A nanobody on the protein subunit of ribonuclease P

The target, the ribonuclease P protein component from Bacillota: MKQYESLKKSGDFSLVYHQGQSKANRQLVMYIRENGLGKNRLGISVSKKIGNSVVRHRLTRVIREVYRLNKEELIQGLDIVVIARGGAKGKGYEDLKGSFFHLAGLHKIVKK

The starting binder, a nanobody: QVQLQESGGGLVQAGGSLRLSCAASGSISSFDNTGWYRQAPGKLRELVAAIILDVMIFYADSVKGRFTISRDNAKNTVYLQMNSLKAEDTAVYYCNAGNHEGVDMPQYWGQGTQVTVSS

Folding the sequences together gives this model.
Amino acid sequence: MKQYESLKKSGDFSLVYHQGQSKANRQLVMYIRENGLGKNRLGISVSKKIGNSVVRHRLTRVIREVYRLNKEELIQGLDIVVIARGGAKGKGYEDLKGSFFHLAGLHKIVKK
Amino acid sequence: QVQLQESGGGLVQAGGSLRLSCAASGSISSFDNTGWYRQAPGKLRELVAAIILDVMIFYADSVKGRFTISRDNAKNTVYLQMNSLKAEDTAVYYCNAGNHEGVDMPQYWGQGTQVTVSS
Repeated sequence: MKQYESLKKSGDFSLVYHQGQSKANRQLVMYIRENGLGKNRLGISVSKKIGNSVVRHRLTRVIREVYRLNKEELIQGLDIVVIARGGAKGKGYEDLKGSFFHLAGLHKIVKK
Repeated sequence: QVQLQESGGGLVQAGGSLRLSCAASGSISSFDNTGWYRQAPGKLRELVAAIILDVMIFYADSVKGRFTISRDNAKNTVYLQMNSLKAEDTAVYYCNAGNHEGVDMPQYWGQGTQVTVSS
């Protein structure tokens, strides 16, 4: 299940074009914004360059599991959009967890 | 440097359609993001539509269902199909392109094309 459809209109707008709120590495792009809800929401998208629908669906599930199993390590009140790039192809849970939390660290959204 | 040139603006009657084009004068093939903004008199420039990494498409709520962004990679051109136009869509429309570079995301802007919707 994707969390992205839960984002508010103004949140979608701000996430795309407040580039000071985006960070990227070879595997992922992460957009964040404060949402005022006291809880986090997640959206996931996967580049078509990675593979067919089966490959992309698998990658979506892995990223969702990274978030689901580790979400308590994040500060709350954020809309988070993650886009998988070509470098994510063939990566497993541990690699994508590392990539996800690398970007979360750059955004300074990891709890102490 | 990449230069972006918008075309296709003009005067159109409410309920009508226009198709905007944004042609790159240089190499655009590596840009991660492309999009359209607009600015009406006395208002701030606002996002209309964007394509990110060829997979995510965003629309302002005010244009959803009426506008469609698309990209022709062979022609290095981005399009905005605007249907069911309203007086509120009157604005200068700007093309934008950029990349993700980790900390920074360089951006290029066109000069704009006027769209005027008469009632």

Residues are counted straight along each chain, so the nanobody numbers don't follow an antibody scheme. In bacteria, this target protein partners the RNA that trims the leading end of precursor tRNAs.

The site joined two kinds of surface. One was a helix carrying target Phe13 and Tyr17. The other was a set of strands presenting target Ala24, Val29, Tyr31, Ser45, Val46 and Ile83. Most of the binder's starting contacts came from its second CDR: Ala50 and Phe58 faced the helix, while Leu53, Val55 and Met56 faced the strands. From the third CDR, His100 lay against target Ala24 and Val29 and hydrogen-bonded to Tyr31. Nothing here was measured in a laboratory: the structures, and every effect on binding, are a model's predictions.

The first step took isoleucine 52 to valine, in the second CDR. One would expect this variant, compared with the starting design, to bind the target more tightly. Ile52 had only grazed target Tyr31 and Ile83, whereas Val52 packed against Tyr17 and Tyr31. Perhaps the slightly smaller apolar side chain settled better between those two aromatic residues. The valine was kept, and this design became the incumbent.

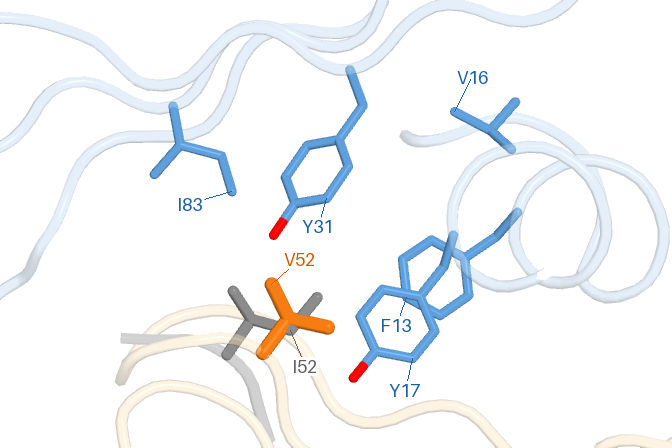
Isoleucine 52 to valine, with the old side chain in gray, the new one in orange and target residues, including Tyr17 and Tyr31, in blue. Dashes in these pictures mark polar contacts in a single prediction; a bond that most other predictions lack is treated as absent in the text.

Next came phenylalanine 58 to leucine, at the far end of the same CDR. Scoring this mutation suggested better predicted binding to the target. Phe58 had rested on target Ser10, Phe13 and Ser14; Leu58 lay on Phe13 and Tyr17 instead. That exchanged contact with two serines for contact with a second aromatic ring, which may suit an apolar side chain. Some contacts from Met105 were lost, yet the leucine was kept in the new incumbent.

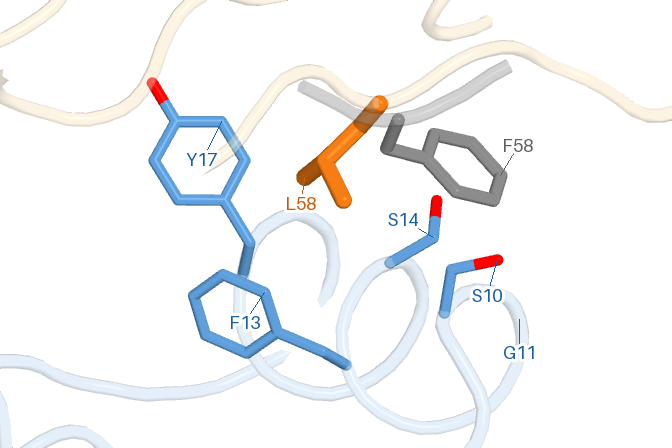
Phenylalanine 58 to leucine, beside target Ser10, Phe13, Ser14 and Tyr17.

The third CDR was changed next, by glycine 102 to asparagine. Under this mutation, the predicted affinity of the binder moved downward. Gly102 had only brushed target Ala24, and Asn102 made no lasting contact at all. Nearby, Val103 lost its packing on target Leu106, although Met105 gained contact with Ser22 and Tyr31. The larger, polar side chain apparently found no partner to repay its presence. The glycine stayed.

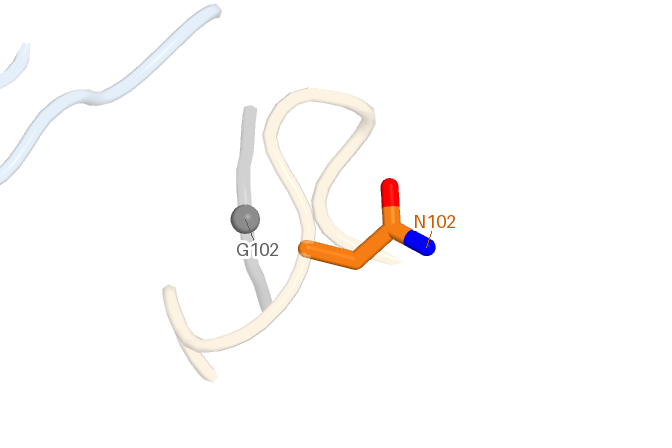
Glycine 102 to asparagine, with no target residue close enough to be drawn.

Two residues earlier in that loop, the mutation was histidine 100 to aspartate. For this binder, it was predicted to hinder binding severely. His100 had packed on target Ala24 and Val29, and with Asp100 the model could no longer place the binder with confidence. A small, charged side chain is probably a poor substitute for a broad ring against those apolar residues. The incumbent stood.

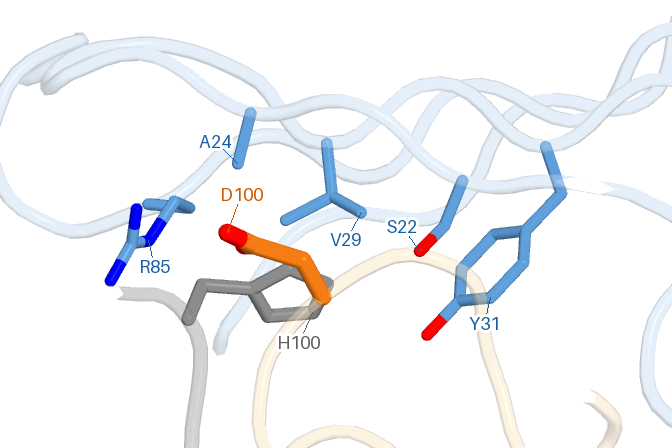
Histidine 100 to aspartate, the variant laid onto the earlier design's pose, near target Ala24, Val29 and Arg85.

The same position then went from histidine 100 to threonine. The complex between the target and this variant was predicted to bind far less tightly than the incumbent. Threonine has no charge, so charge alone could not account for the trouble at this position. It is, however, smaller than histidine and lacks the ring, and again no trustworthy placement emerged. The histidine stayed.

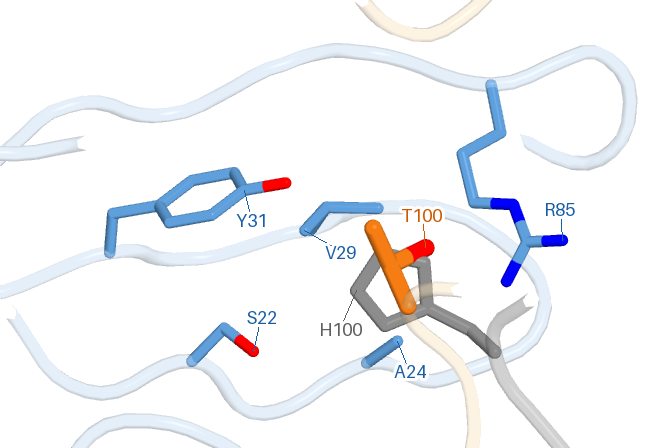
Histidine 100 to threonine, near target Ala24, Val29 and Tyr31.

Back in the second CDR, the step was methionine 56 to leucine. By prediction, it left binding to the target essentially unchanged. Met56 had packed on target Phe13; Leu56 kept that contact and added Ser45, while Val52 regained Tyr31. Both side chains are apolar and similar in size, which may be why the exchange mattered so little. Without a gain, the methionine stayed.

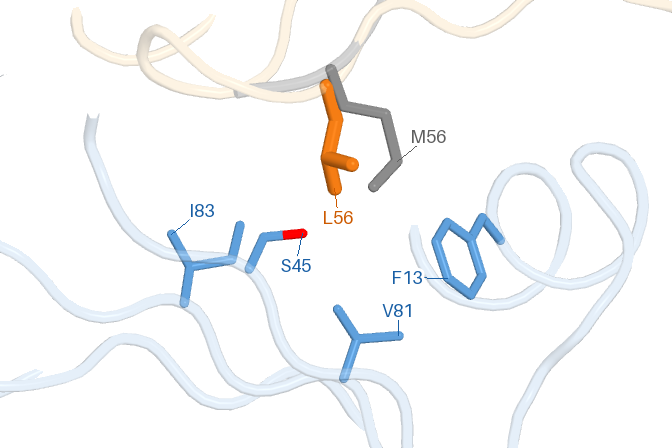
Methionine 56 to leucine, beside target Phe13, Ser45, Val81 and Ile83.

One position earlier, valine 55 was changed to isoleucine. One would expect this variant, compared with the incumbent, to bind the target more weakly. The listed contacts don't show why: Val55 and Ile55 both packed on target Ser45, Val46, Ser47 and Ile83. The extra bulk may have been slightly too much for the space, but that is only a guess. The valine stayed for now.

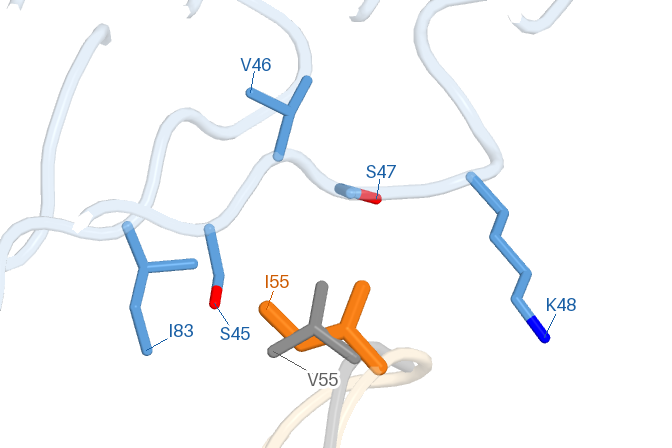
Valine 55 to isoleucine, beside target Ser45, Val46, Ser47 and Ile83.

Position 58 came up again, this time as leucine 58 to asparagine. Scoring this mutation suggested much poorer predicted binding to the target. Leu58 had been lying on target Phe13 and Tyr17; with Asn58, confidence in the whole placement disappeared. A polar amide probably pays a price for being buried against two aromatic residues. The leucine stayed.

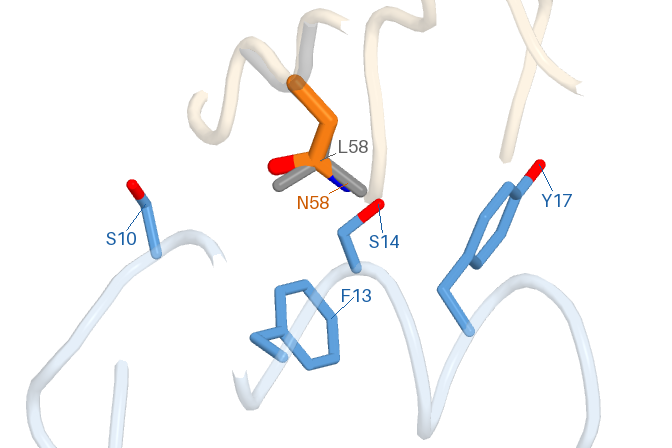
Leucine 58 to asparagine, the variant laid onto the earlier design's pose, near target Phe13 and Tyr17.

At the start of the second CDR, the mutation was alanine 50 to isoleucine. Under it, the predicted affinity of the binder moved sharply downward. Both side chains packed on target Tyr17, and binder Asn33 even gained a hydrogen bond to that tyrosine. Against this, binder Tyr37 lost its packing on target His18. The larger side chain may have crowded the spot, since greater apolar bulk brought no benefit. The alanine stayed.

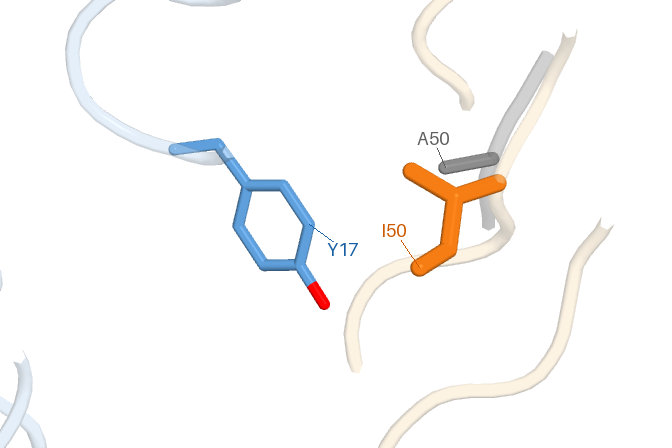
Alanine 50 to isoleucine, beside target Tyr17.

Leucine 58 to arginine followed. For this binder, that mutation was predicted to hinder binding severely. As with asparagine, the model gave no dependable placement, so the new contacts can't be read. What was given up was the apolar packing of Leu58 on target Phe13 and Tyr17. A long, positively charged side chain likely fits that greasy patch badly. The incumbent was unchanged.

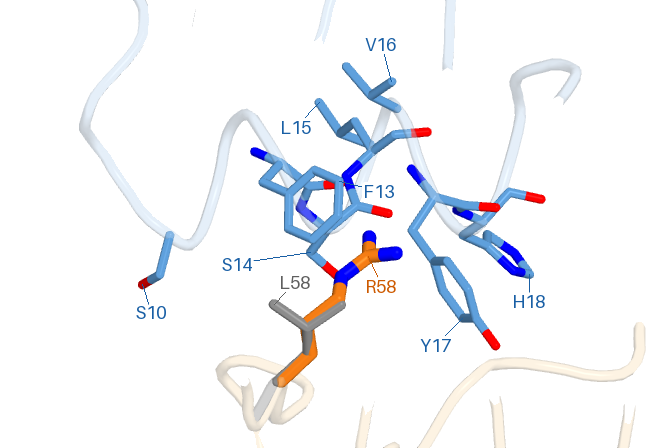
Leucine 58 to arginine, the variant laid onto the earlier design's pose, near target Phe13, Ser14 and Tyr17.

Two mutations then came together: leucine 58 to isoleucine and glycine 102 to threonine. The complex between the target and this double variant was predicted to bind less tightly than the incumbent. Ile58 kept target Tyr17 but exchanged Phe13 for Ser14, while Thr102 brushed Ala24 just as the glycine had. Met105 gained contacts with Ser22, Ala24 and Val29, without rescuing the result. Losing Phe13 may have hurt, but the pair can't be untangled. Neither mutation was kept.

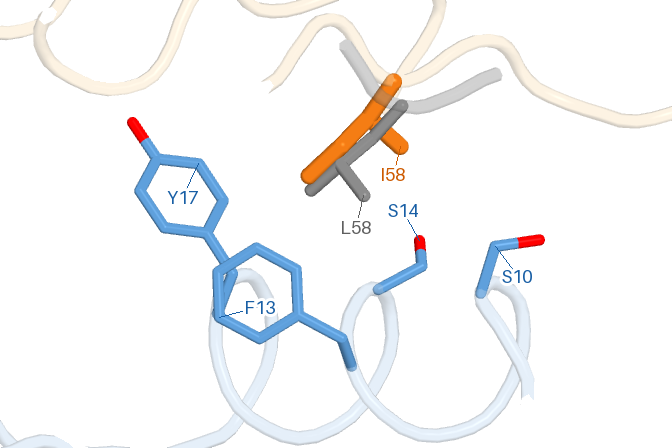
Leucine 58 to isoleucine, beside target Ser10, Phe13, Ser14 and Tyr17.

Histidine 100 to serine was the next step. It was predicted to weaken binding to the target greatly. Once more, the packing of His100 on target Ala24 and Val29 had no reliable replacement. Serine, like aspartate and threonine before it, is smaller than histidine and has no ring, so lost apolar surface is a reasonable common explanation. The histidine stayed.

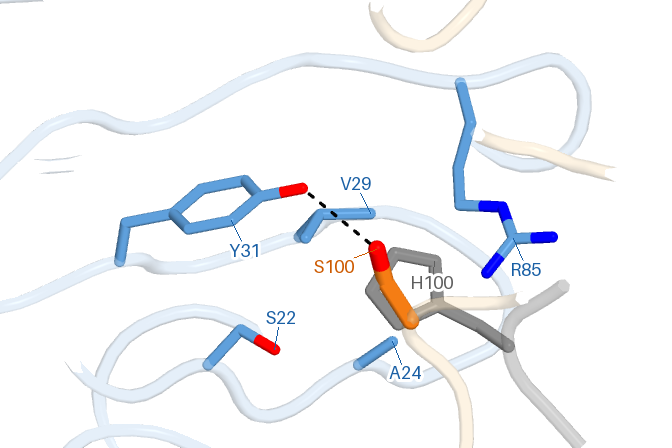
Histidine 100 to serine, near target Ser22, Ala24, Val29 and Arg85.

Another pair followed in the second CDR: valine 52 to isoleucine and valine 55 to glycine. One would expect this double variant, compared with the incumbent, to bind the target much more weakly. The first mutation undid an earlier gain; the second removed a side chain that had touched target Ser45, Val46, Ser47 and Ile83. The model couldn't place either new residue confidently, and the two effects can't be separated. Both valines stayed.

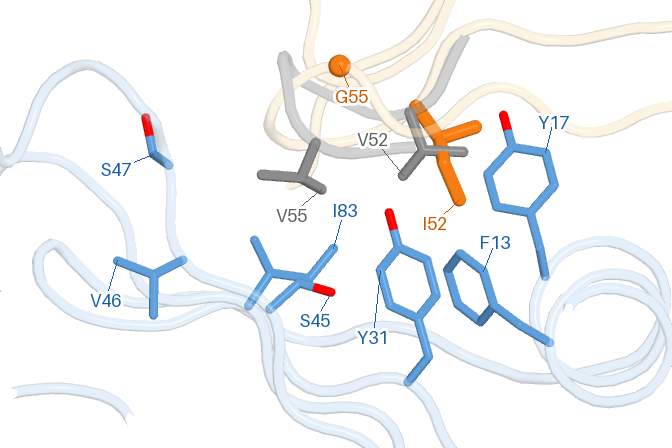
Valine 52 to isoleucine and valine 55 to glycine, the variant laid onto the earlier design's pose, near target Tyr17, Ser45 and Ile83.

Position 55 was then changed alone, from valine 55 to alanine. Scoring this mutation suggested better predicted binding to the target. The valine's packing gave way to a hydrogen bond from the backbone of Ala55 to target Ser45. Leu53 gained Val29 and a backbone hydrogen bond to Ser47, and Asp54 formed a backbone-to-backbone hydrogen bond with Lys48. Perhaps the smaller side chain let this stretch sit closer. The alanine was kept in the new incumbent.

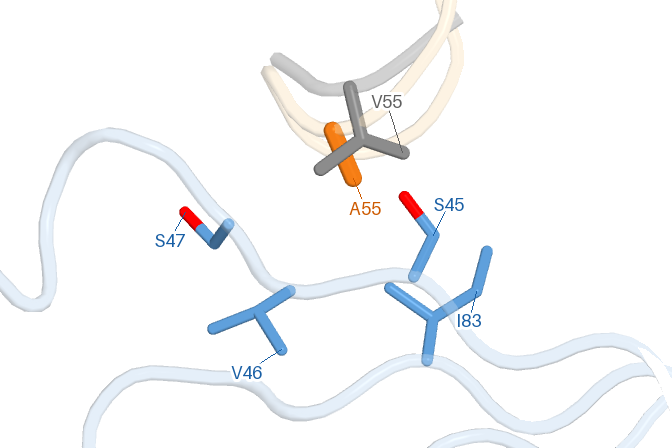
Valine 55 to alanine, beside target Ser45, Val46, Ser47 and Ile83.

Against this updated incumbent, glycine 102 to asparagine was tried again. Under this mutation, the predicted affinity of the binder moved downward, as it had before. Asn102 did no more than brush target Ala24, just like the glycine. The backbone of His100 gained a hydrogen bond to target Arg85, which evidently wasn't enough. The contacts don't explain the loss. The glycine stayed.

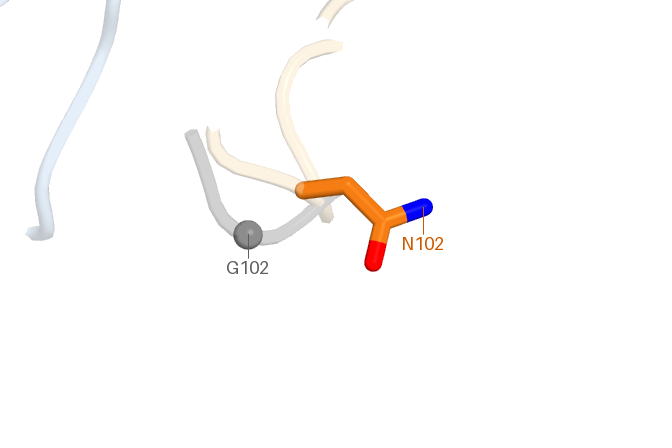
Glycine 102 to asparagine in the updated design, with no target residue close enough to be drawn.

The next pair was serine 29 to tyrosine, in the first CDR, and glycine 102 to isoleucine. For this binder, the two together were predicted to hinder binding severely. Neither new side chain made a substantial contact. Meanwhile, Val103 lost its backbone hydrogen bond with target Ala24 and its packing on Leu106, and Asp104 lost its salt bridge with Lys23. Losing that pairing of opposite charges probably hurt, though which mutation caused it is unclear. Neither was kept.

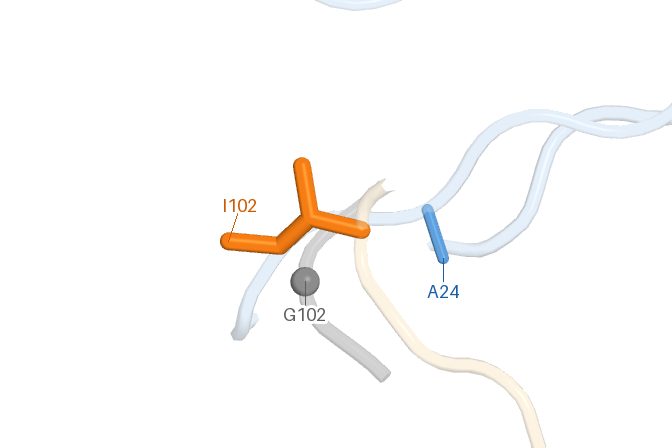
Glycine 102 to isoleucine, beside target Ala24.

Then aspartate 54 to glutamate was combined with alanine 55 to asparagine. The complex between the target and this variant was predicted to bind far less tightly than the incumbent. Glu54 kept the salt bridge with target Lys49 but lost the backbone hydrogen bond with Lys48. Asn55 reached Ser45 and the backbone of Val46 through its side chain, while Leu53 lost its backbone hydrogen bond to Ser47. The lost backbone pairing may have outweighed the new polar contacts; the blame can't be divided. The incumbent stood.

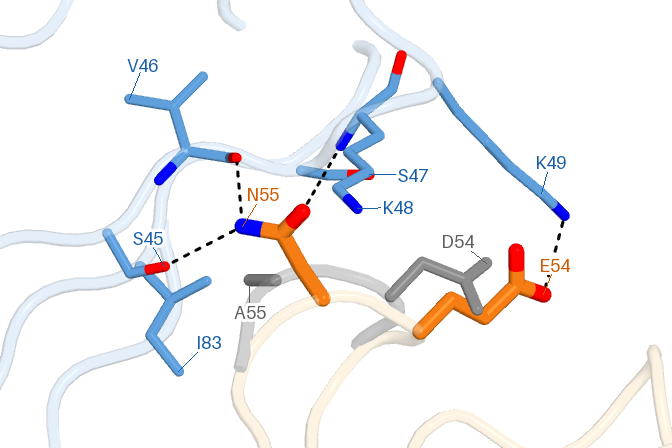
Aspartate 54 to glutamate and alanine 55 to asparagine, beside target Ser45, Val46, Lys48 and Lys49.

Late in the third CDR, methionine 105 to leucine was paired with proline 106 to valine. Together they were predicted to strengthen binding to the target. The contacts offer little explanation: Leu105 only grazed target Ser22, where Met105 had grazed Ser22 and Tyr31, and position 106 had no lasting contact before or after. The credit belongs to the pair, and both mutations were kept in the new incumbent.

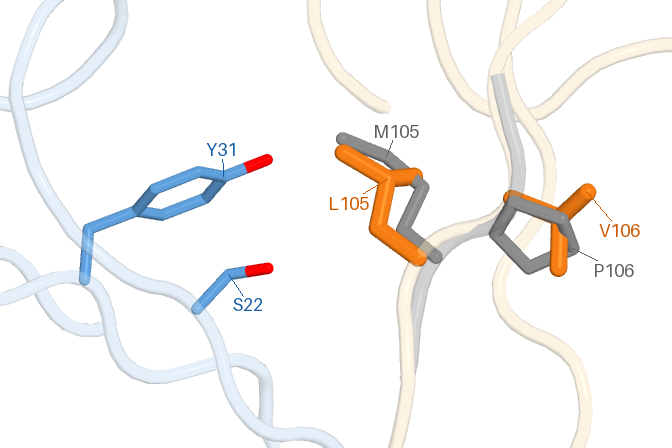
Methionine 105 to leucine and proline 106 to valine, near target Ser22 and Tyr31.

Another pair joined aspartate 32 to tryptophan, in the first CDR, with histidine 100 to threonine. One would expect this variant, compared with the incumbent, to bind the target more weakly. Asp32 had held a salt bridge with target Arg85, while Trp32 merely grazed Tyr31. Thr100 only brushed Ala24 and Arg85, where His100 had packed on Ala24 and Val29. Losing the charge pairing and the histidine's packing could both have contributed. Neither mutation was kept.

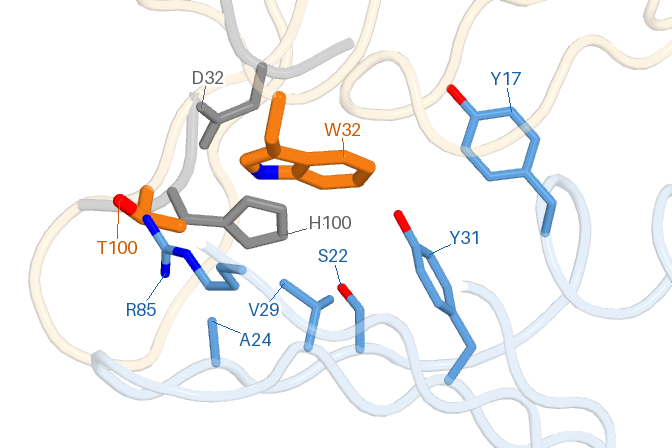
Aspartate 32 to tryptophan and histidine 100 to threonine, near target Ala24, Val29, Tyr31 and Arg85.

The overall best was therefore the incumbent carrying Val52, Ala55, Leu58, Leu105 and Val106, predicted to bind far better than the starting design: QVQLQESGGGLVQAGGSLRLSCAASGSISSFDNTGWYRQAPGKLRELVAAIVLDAMILYADSVKGRFTISRDNAKNTVYLQMNSLKAEDTAVYYCNAGNHEGVDLVQYWGQGTQVTVSS

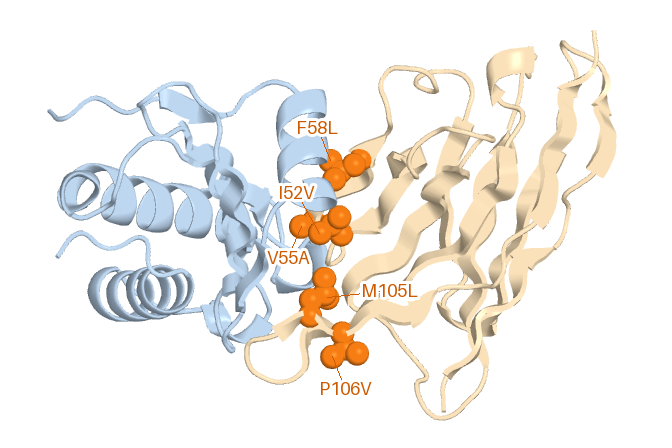
The whole final complex, with the target in pale blue, the binder in pale orange and the side chains that differ from the start as orange spheres.

So what does this target want from a binder? Along the helix, the predictions favor compact apolar side chains: Leu58 against target Phe13 and Tyr17, with Val52 and a small Ala50 also meeting Tyr17. Polar or charged replacements at 58 were predicted to be very costly, as was added bulk at 50. At 56, methionine and leucine looked interchangeable.

At 55, the predictions favor alanine. Isoleucine did worse there on its own; glycine and asparagine also failed, but only alongside other mutations. Around it, backbone hydrogen bonds to target Ser45, Ser47 and Lys48 hold the edge of the site.

In the third CDR, His100 is best left alone. Each smaller replacement was predicted to do badly, most likely for want of surface against target Ala24 and Val29. Gly102 is also best kept: asparagine failed twice by itself, and threonine and isoleucine failed in company. Leu105 and Val106 are favored as a pair, for reasons the contacts don't reveal.

Finally, the target offers positive charges, and the final model answers them with acids: Asp32 to Arg85, Asp54 to Lys49 and Asp104 to Lys23. The predictions favor keeping these, though the support is indirect, because every variant that disturbed one of these residues or its salt bridge carried two mutations.